The target is BarA from Oscillatoriaceae: MSNSTELPISDVVVPQTETEKQLAEIWKDVLSVETISIEDRFMDIGGNSINLVEVVNQVTEKMGVSIKARWFFDKHKSTIAELSKEIDAVREQTH

The starting nanobody, numbered sequentially along its chain: DVQLVESGGGLVQPGGSLRLSCAASGFTVRDNSMGWFRQAPGKEREFIGAIVAKLGFTYYEVSEKGRFTISRDNSKNTLYLQMNSLRPEDTAVYYCAAHRKRYNQGRKMYWGQGTLVTVSS

Computed backbone of the complex, before any changes:
Amino acid sequence: MSNSTELPISDVVVPQTETEKQLAEIWKDVLSVETISIEDRFMDIGGNSINLVEVVNQVTEKMGVSIKARWFFDKHKSTIAELSKEIDAVREQTH
Amino acid sequence: DVQLVESGGGLVQPGGSLRLSCAASGFTVRDNSMGWFRQAPGKEREFIGAIVAKLGFTYYEVSEKGRFTISRDNSKNTLYLQMNSLRPEDTAVYYCAAHRKRYNQGRKMYWGQGTLVTVSS
């Protein structure tokens, strides 16, 4: 309750791409939240060292892409929007 | 009630090995993602790695050189950390932790009290 009301000023940005939609569903499941903005940082909305490994596992299982848990500590890779771009870039190299 | 109890810490020589145990009660280790952390004096708590609920995939942050292995024994409801090739810089208090998802009651991280590992010289 209090953690969701203590988030910084946020405009909810809904997923736009298929990759963003897939990531949003994974994050909502892992974080046990009903709504999410693709500009939220994982660690700011209830992420921790253990549940980010759950995200990594689900991304591998459901999206077929390997990502690094340490990216979630990188301010340039730790939102759905940023991570989606990294994933799309990897996928582009294989097409 | 949820409880995590670490054991197996102690004094070990550099190059030695040690296996830590984390006995869980109040929940099933198979059904919950769990991890190991450590904290050296004067430093922030450091993530070592985790084992994911159900299928048990493992991830390692600290032991990317293959020195540490996380496993579990579901029949004993216990999580393990096998540490090989220990070095003085591995001296720390080691903690196990569990992440439990509880819709409508929030997310909760449960911690053990820690077990001290001292690598001499």

Binding has not been measured, and every structure and outcome described here is a computed prediction.

What happens when the binder's CDR3 takes the mutation K101Y? Predicted binding is weaker. Lys101 forms a salt bridge with the target's Asp29 and a hydrogen bond to its backbone. With tyrosine, the binder cannot be placed reliably, so its new contacts are unknown, but losing the positive charge opposite an aspartate is a likely cause. The starting sequence remains the working design.

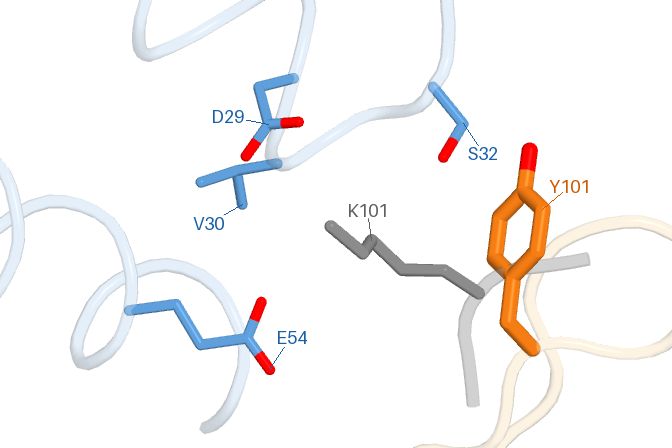
K101Y is shown near target Asp29, Val30, Ser32 and Glu54, with the old side chain gray, the new one orange and target residues blue. Each close-up shows one of several predicted models, with close polar atoms joined by dashes; the text goes by what most predictions agree on, which may be fewer bonds.

And what about K101R? This candidate ranks about the same. Arginine keeps the lysine's interactions with target Asp29, which supports the idea that charge matters here. It also forms a salt bridge with target Glu54, without evident benefit, so Lys101 stays.

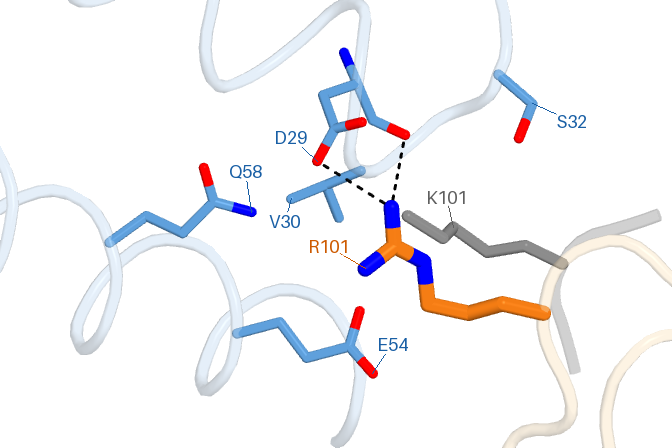
K101R is shown with target Asp29, Val30, Ser32, Glu54 and Gln58.

How does R107T fare, further along CDR3? It is predicted to boost binding and enters the working design. Arg107 lies against the target's Leu31 and hydrogen-bonds to its backbone. Threonine keeps the packing and gives up that bond, while the binder's neighboring Gly106 gains a backbone-to-backbone hydrogen bond with target Ser32. The shorter side chain may let the two loops settle together.

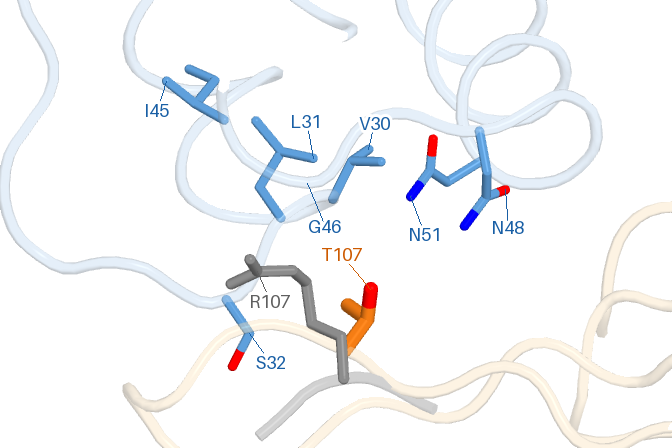
R107T appears amid target residues including Leu31, Ser32 and Gly46.

What comes of pairing a CDR1 mutation with one in CDR3, as G35M + R102T? The candidate is a far poorer predicted binder and is dropped. Gly35 only grazes target Ile50, and Arg102 makes a backbone hydrogen bond to target Ser32. After the mutations, no dependable bound arrangement emerges. Methionine may not fit in a glycine's space, though the two effects cannot be separated.

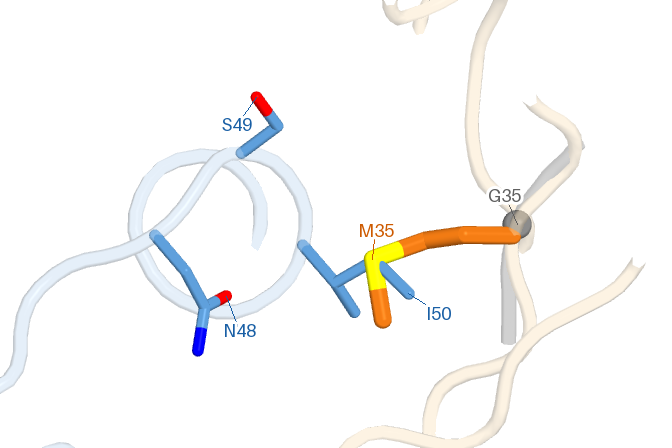
G35M is overlaid on the earlier pose near target Asn48, Ser49 and Ile50.

Suppose two binder glycines become acidic, in G35E + G106D: what then? Predicted binding is much weaker, and both glycines stay. Gly35 sits at the edge of target Ile50, while Gly106 pairs its backbone with that of target Ser32. The candidate's position on the target is uncertain. Crowding, poorly accommodated charge or lost backbone freedom could be responsible, at either site.

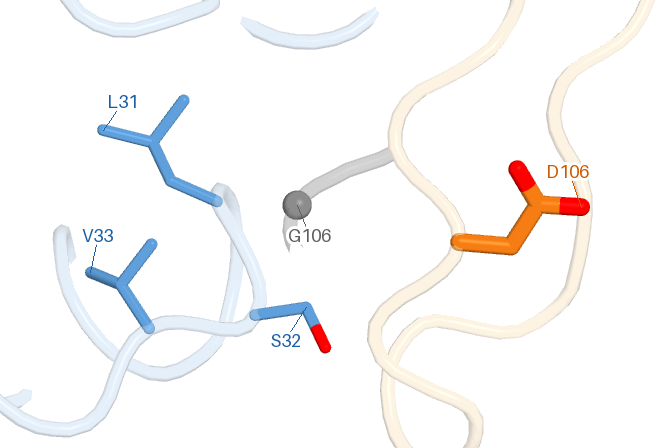
G106D is overlaid on the earlier pose beside target Leu31, Ser32 and Val33.

What does M109E do in CDR3? It is predicted to diminish binding, so methionine is retained. Met109 rests against the target's Asn48 and Ile50, whereas glutamate hydrogen-bonds to Asn48 and loses that packing. The new bond probably cannot repay the cost of stripping water from a carboxylate and leaving isoleucine less covered.

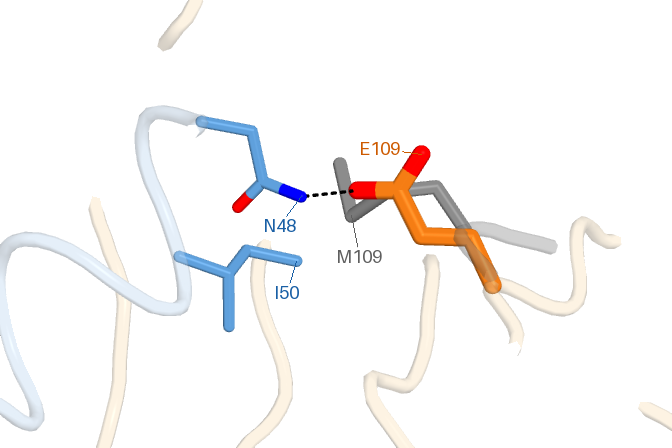
M109E is shown beside target Asn48 and Ile50.

Over in CDR2, how does Y59N compare? It ranks worse, and Tyr59 stays. The tyrosine spans target Val53 and Ala69, but asparagine reaches only Val53. A broad aromatic ring seems to suit this nonpolar patch better than a short polar amide does.

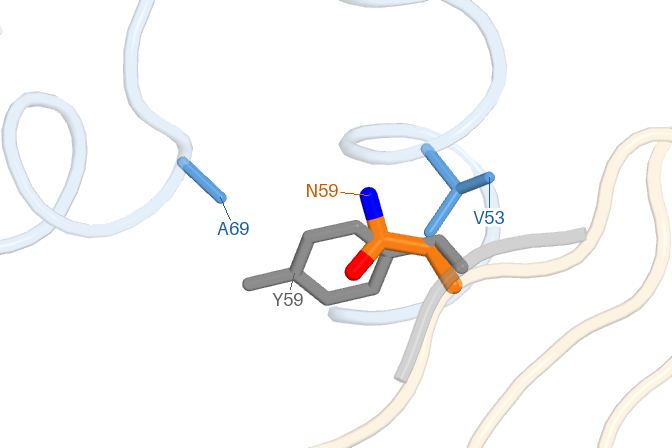
Y59N is shown with target Val53 and Ala69.

Where does M34Y + M109L land? Predicted binding is essentially unchanged, and neither mutation is adopted. In CDR1, residue 34 only brushes target Ile50, whether it is methionine or tyrosine. Leu109 keeps the methionine's packing against target Asn48 but loses Ile50. Unless Tyr34 compensates, this suggests that glutamate's trouble at 109 lies more in its charge than in the missing Ile50 contact.

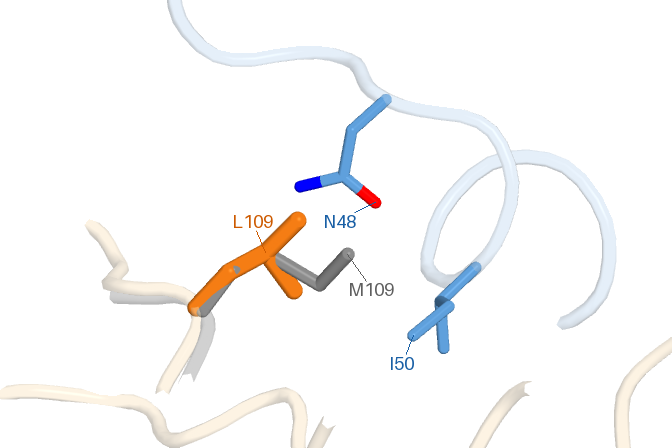
M109L is shown beside target Asn48 and Ile50.

What follows from S33R + H99G? This candidate is predicted to bind far more weakly and is set aside. Ser33 in CDR1 touches and hydrogen-bonds to target Glu54. His99 in CDR3 sits against target Ile50 and Asn51, with a hydrogen bond to the latter. The altered binder finds no trustworthy placement. Arginine may be too long for the serine's niche despite its complementary charge, glycine may leave a hollow, or both.

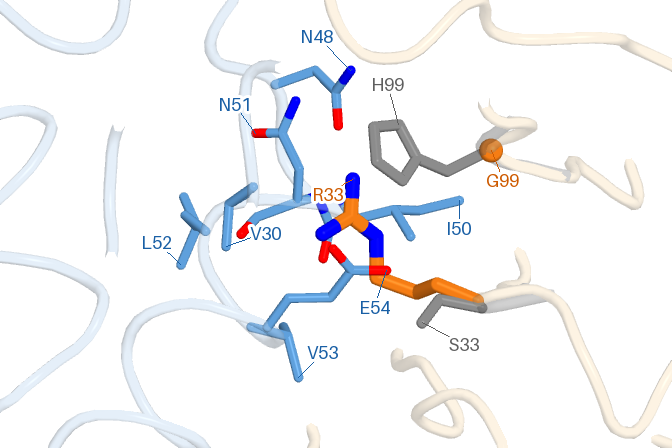
S33R + H99G is overlaid on the earlier pose near target Ile50, Asn51 and Glu54.

How about A97L, at the base of CDR3? It ranks far worse, so alanine remains. Ala97 makes only glancing contact with target Ile50, and the leucine version cannot be positioned with confidence. So faint a contact does not explain the drop, although a larger side chain might push nearby binder residues out of place.

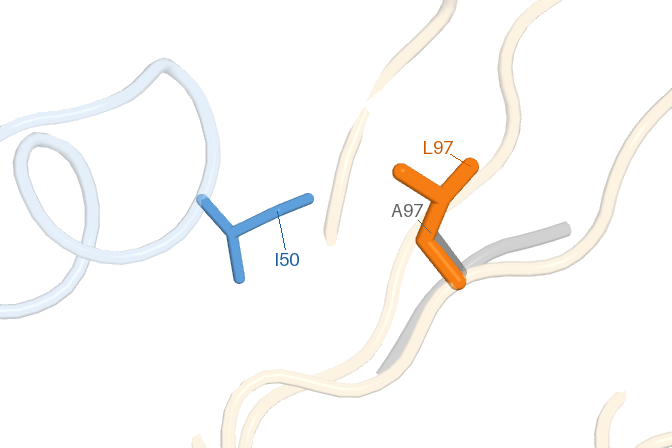
A97L is shown near target Ile50.

What is the effect of L55S in CDR2? Predicted binding is stronger, and Ser55 joins the working design. Leucine scarcely reaches target Glu61, whereas serine hydrogen-bonds to target Asn57. At this polar stretch of helix, a small hydroxyl group appears more useful than a greasy side chain with little to rest on.

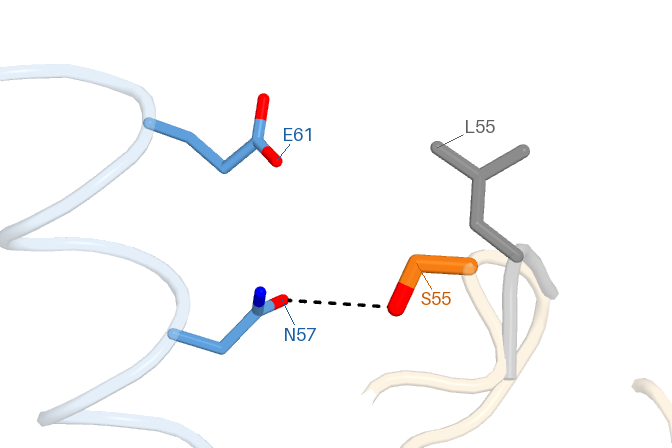
L55S is shown with target Asn57 and Glu61.

Where does A50G + R102H leave the binder? Its predicted binding is much weaker, and the pair is discarded. Ala50 in CDR2 nestles against target Val53, while Arg102 at this stage only skims target Ser32. Neither replacement holds a consistent contact with the target. Losing alanine's methyl group could open a gap and loosen the backbone, but a contribution from histidine cannot be excluded.

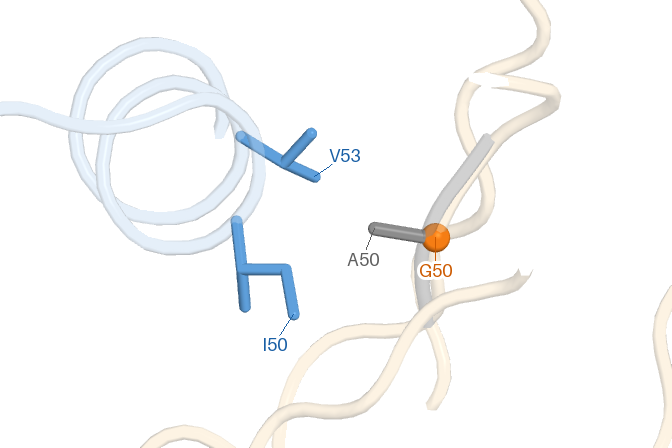
A50G is shown near target Ile50 and Val53.

What do two CDR3 mutations, H99L + Y103K, produce? They give a far better predicted binder, which becomes the working design. Leu99 keeps the histidine's packing against target Ile50 and Asn51 without its hydrogen bond. Tyr103 has no lasting target contact, and Lys103 just grazes target Ser32. Meanwhile, the binder's Asn104 and Gln105 gain backbone-to-backbone hydrogen bonds with that serine. Leucine may be a better hydrophobic partner for Ile50, and either mutation may reshape the loop, so the credit belongs to the pair.

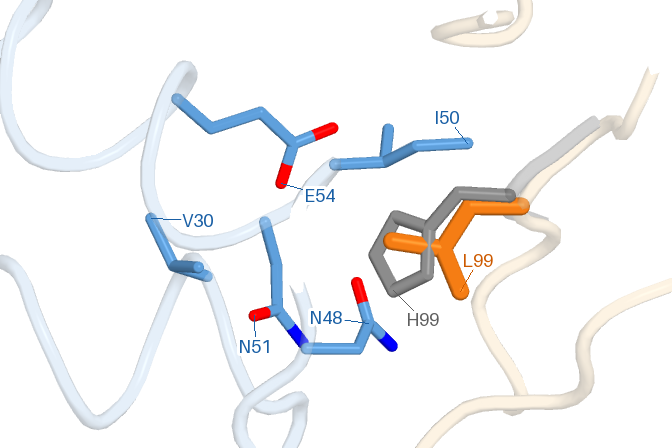
H99L appears among target Val30, Asn48, Ile50, Asn51 and Glu54.

How does the binder respond to R102K? Its predicted binding holds about level, and Arg102 is kept. Arginine and lysine each make a backbone hydrogen bond to target Ser32, so both the contact and the positive charge are preserved.

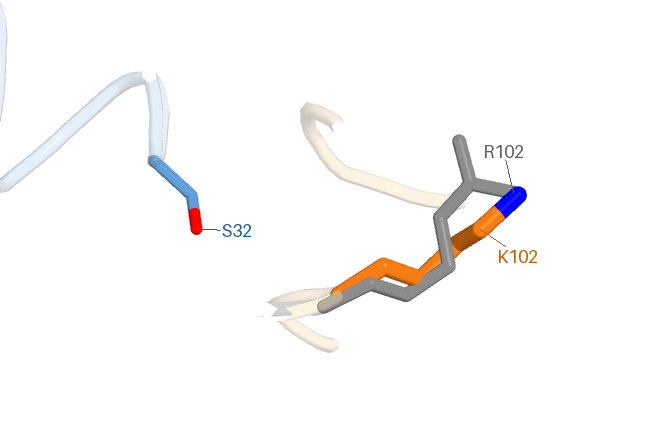
R102K is shown beside target Ser32.

Back in CDR2, what does V52E bring? It is predicted to diminish binding sharply, so valine stays. Val52 fits against the target's Val53, Glu54 and Asn57, and with glutamate there is no reliable model of the complex. A plausible reading is that the mutation forces a negative charge into a snug site next to the already negative Glu54.

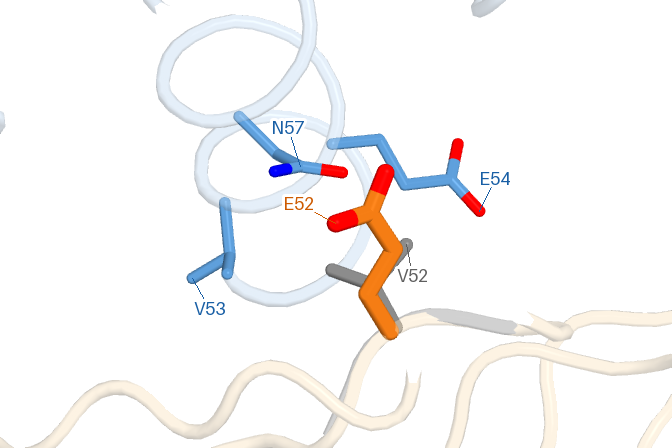
V52E is overlaid on the earlier pose by target Val53, Glu54 and Asn57.

What if CDR3 trades a charged residue for a nonpolar one, with R102L? The candidate ranks about the same and is not carried forward. The backbone hydrogen bond to target Ser32 survives, so the charge at 102 appears dispensable. That casts suspicion on G35M and A50G in the earlier pairs, though threonine and histidine at 102 are untested alone and the surrounding loop has since changed.

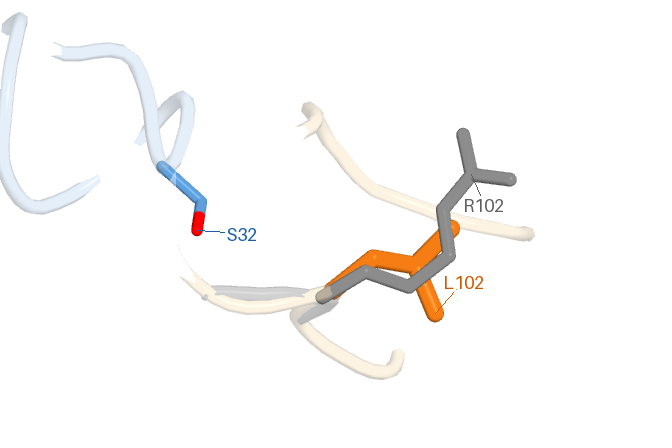
R102L is shown beside target Ser32.

And how does S55T perform in CDR2? Predicted binding is much the same, so the working design keeps serine. Either side chain hydrogen-bonds to target Asn57, which suggests that the hydroxyl is the useful feature and the extra methyl group is simply tolerated.

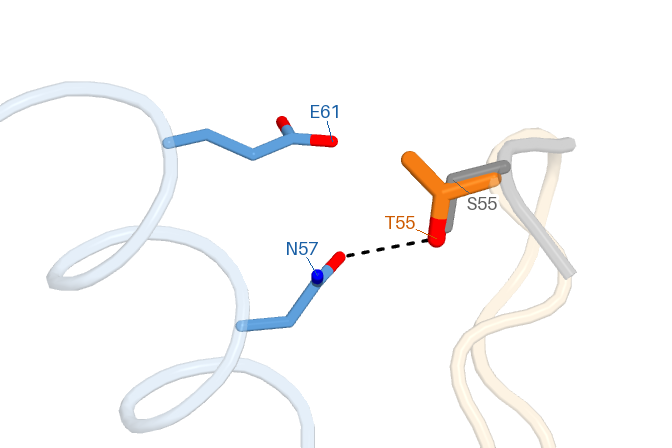
S55T is shown with target Asn57 and Glu61.

The best design overall carries L55S + H99L + Y103K + R107T. It ranks far better than the start, and its interface is predicted with confidence.

Its sequence is: DVQLVESGGGLVQPGGSLRLSCAASGFTVRDNSMGWFRQAPGKEREFIGAIVAKSGFTYYEVSEKGRFTISRDNSKNTLYLQMNSLRPEDTAVYYCAALRKRKNQGTKMYWGQGTLVTVSS

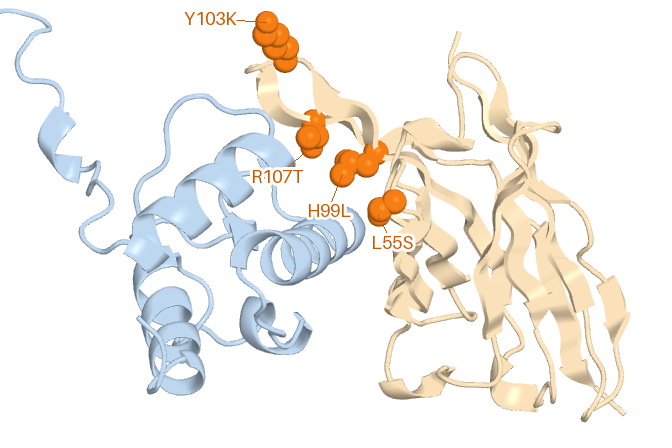
The whole final complex shows the target in pale blue and the binder in pale orange, with side chains that differ from the start as orange spheres.

So what does BarA want from a binder? The predictions favor a close-fitting, largely nonpolar surface over the target helix that bears Ile50 and Val53. The binder's Phe37, Leu99 and Met109 cover Ile50, while its Phe47, Ala50, Val52, Phe57 and Tyr59 gather around Val53. Beside this core, they favor small hydroxyl side chains at binder positions 33 and 55, facing target Glu54 and Asn57, and lysine or arginine at 101, facing target Asp29. The preferred CDR3, with Lys103 and a compact Thr107, offers its backbone at 104 to 106 to target Ser32, while position 102 accepts several side chains.

The predictions argue against acidic residues at binder positions 52 and 109, against losing the charge at 101 or the ring at 59, and against added bulk at 97. With less certainty, since these mutations come in pairs, they also favor keeping Ser33, Ala50 and the glycines at 35 and 106, and avoiding glycine at 99.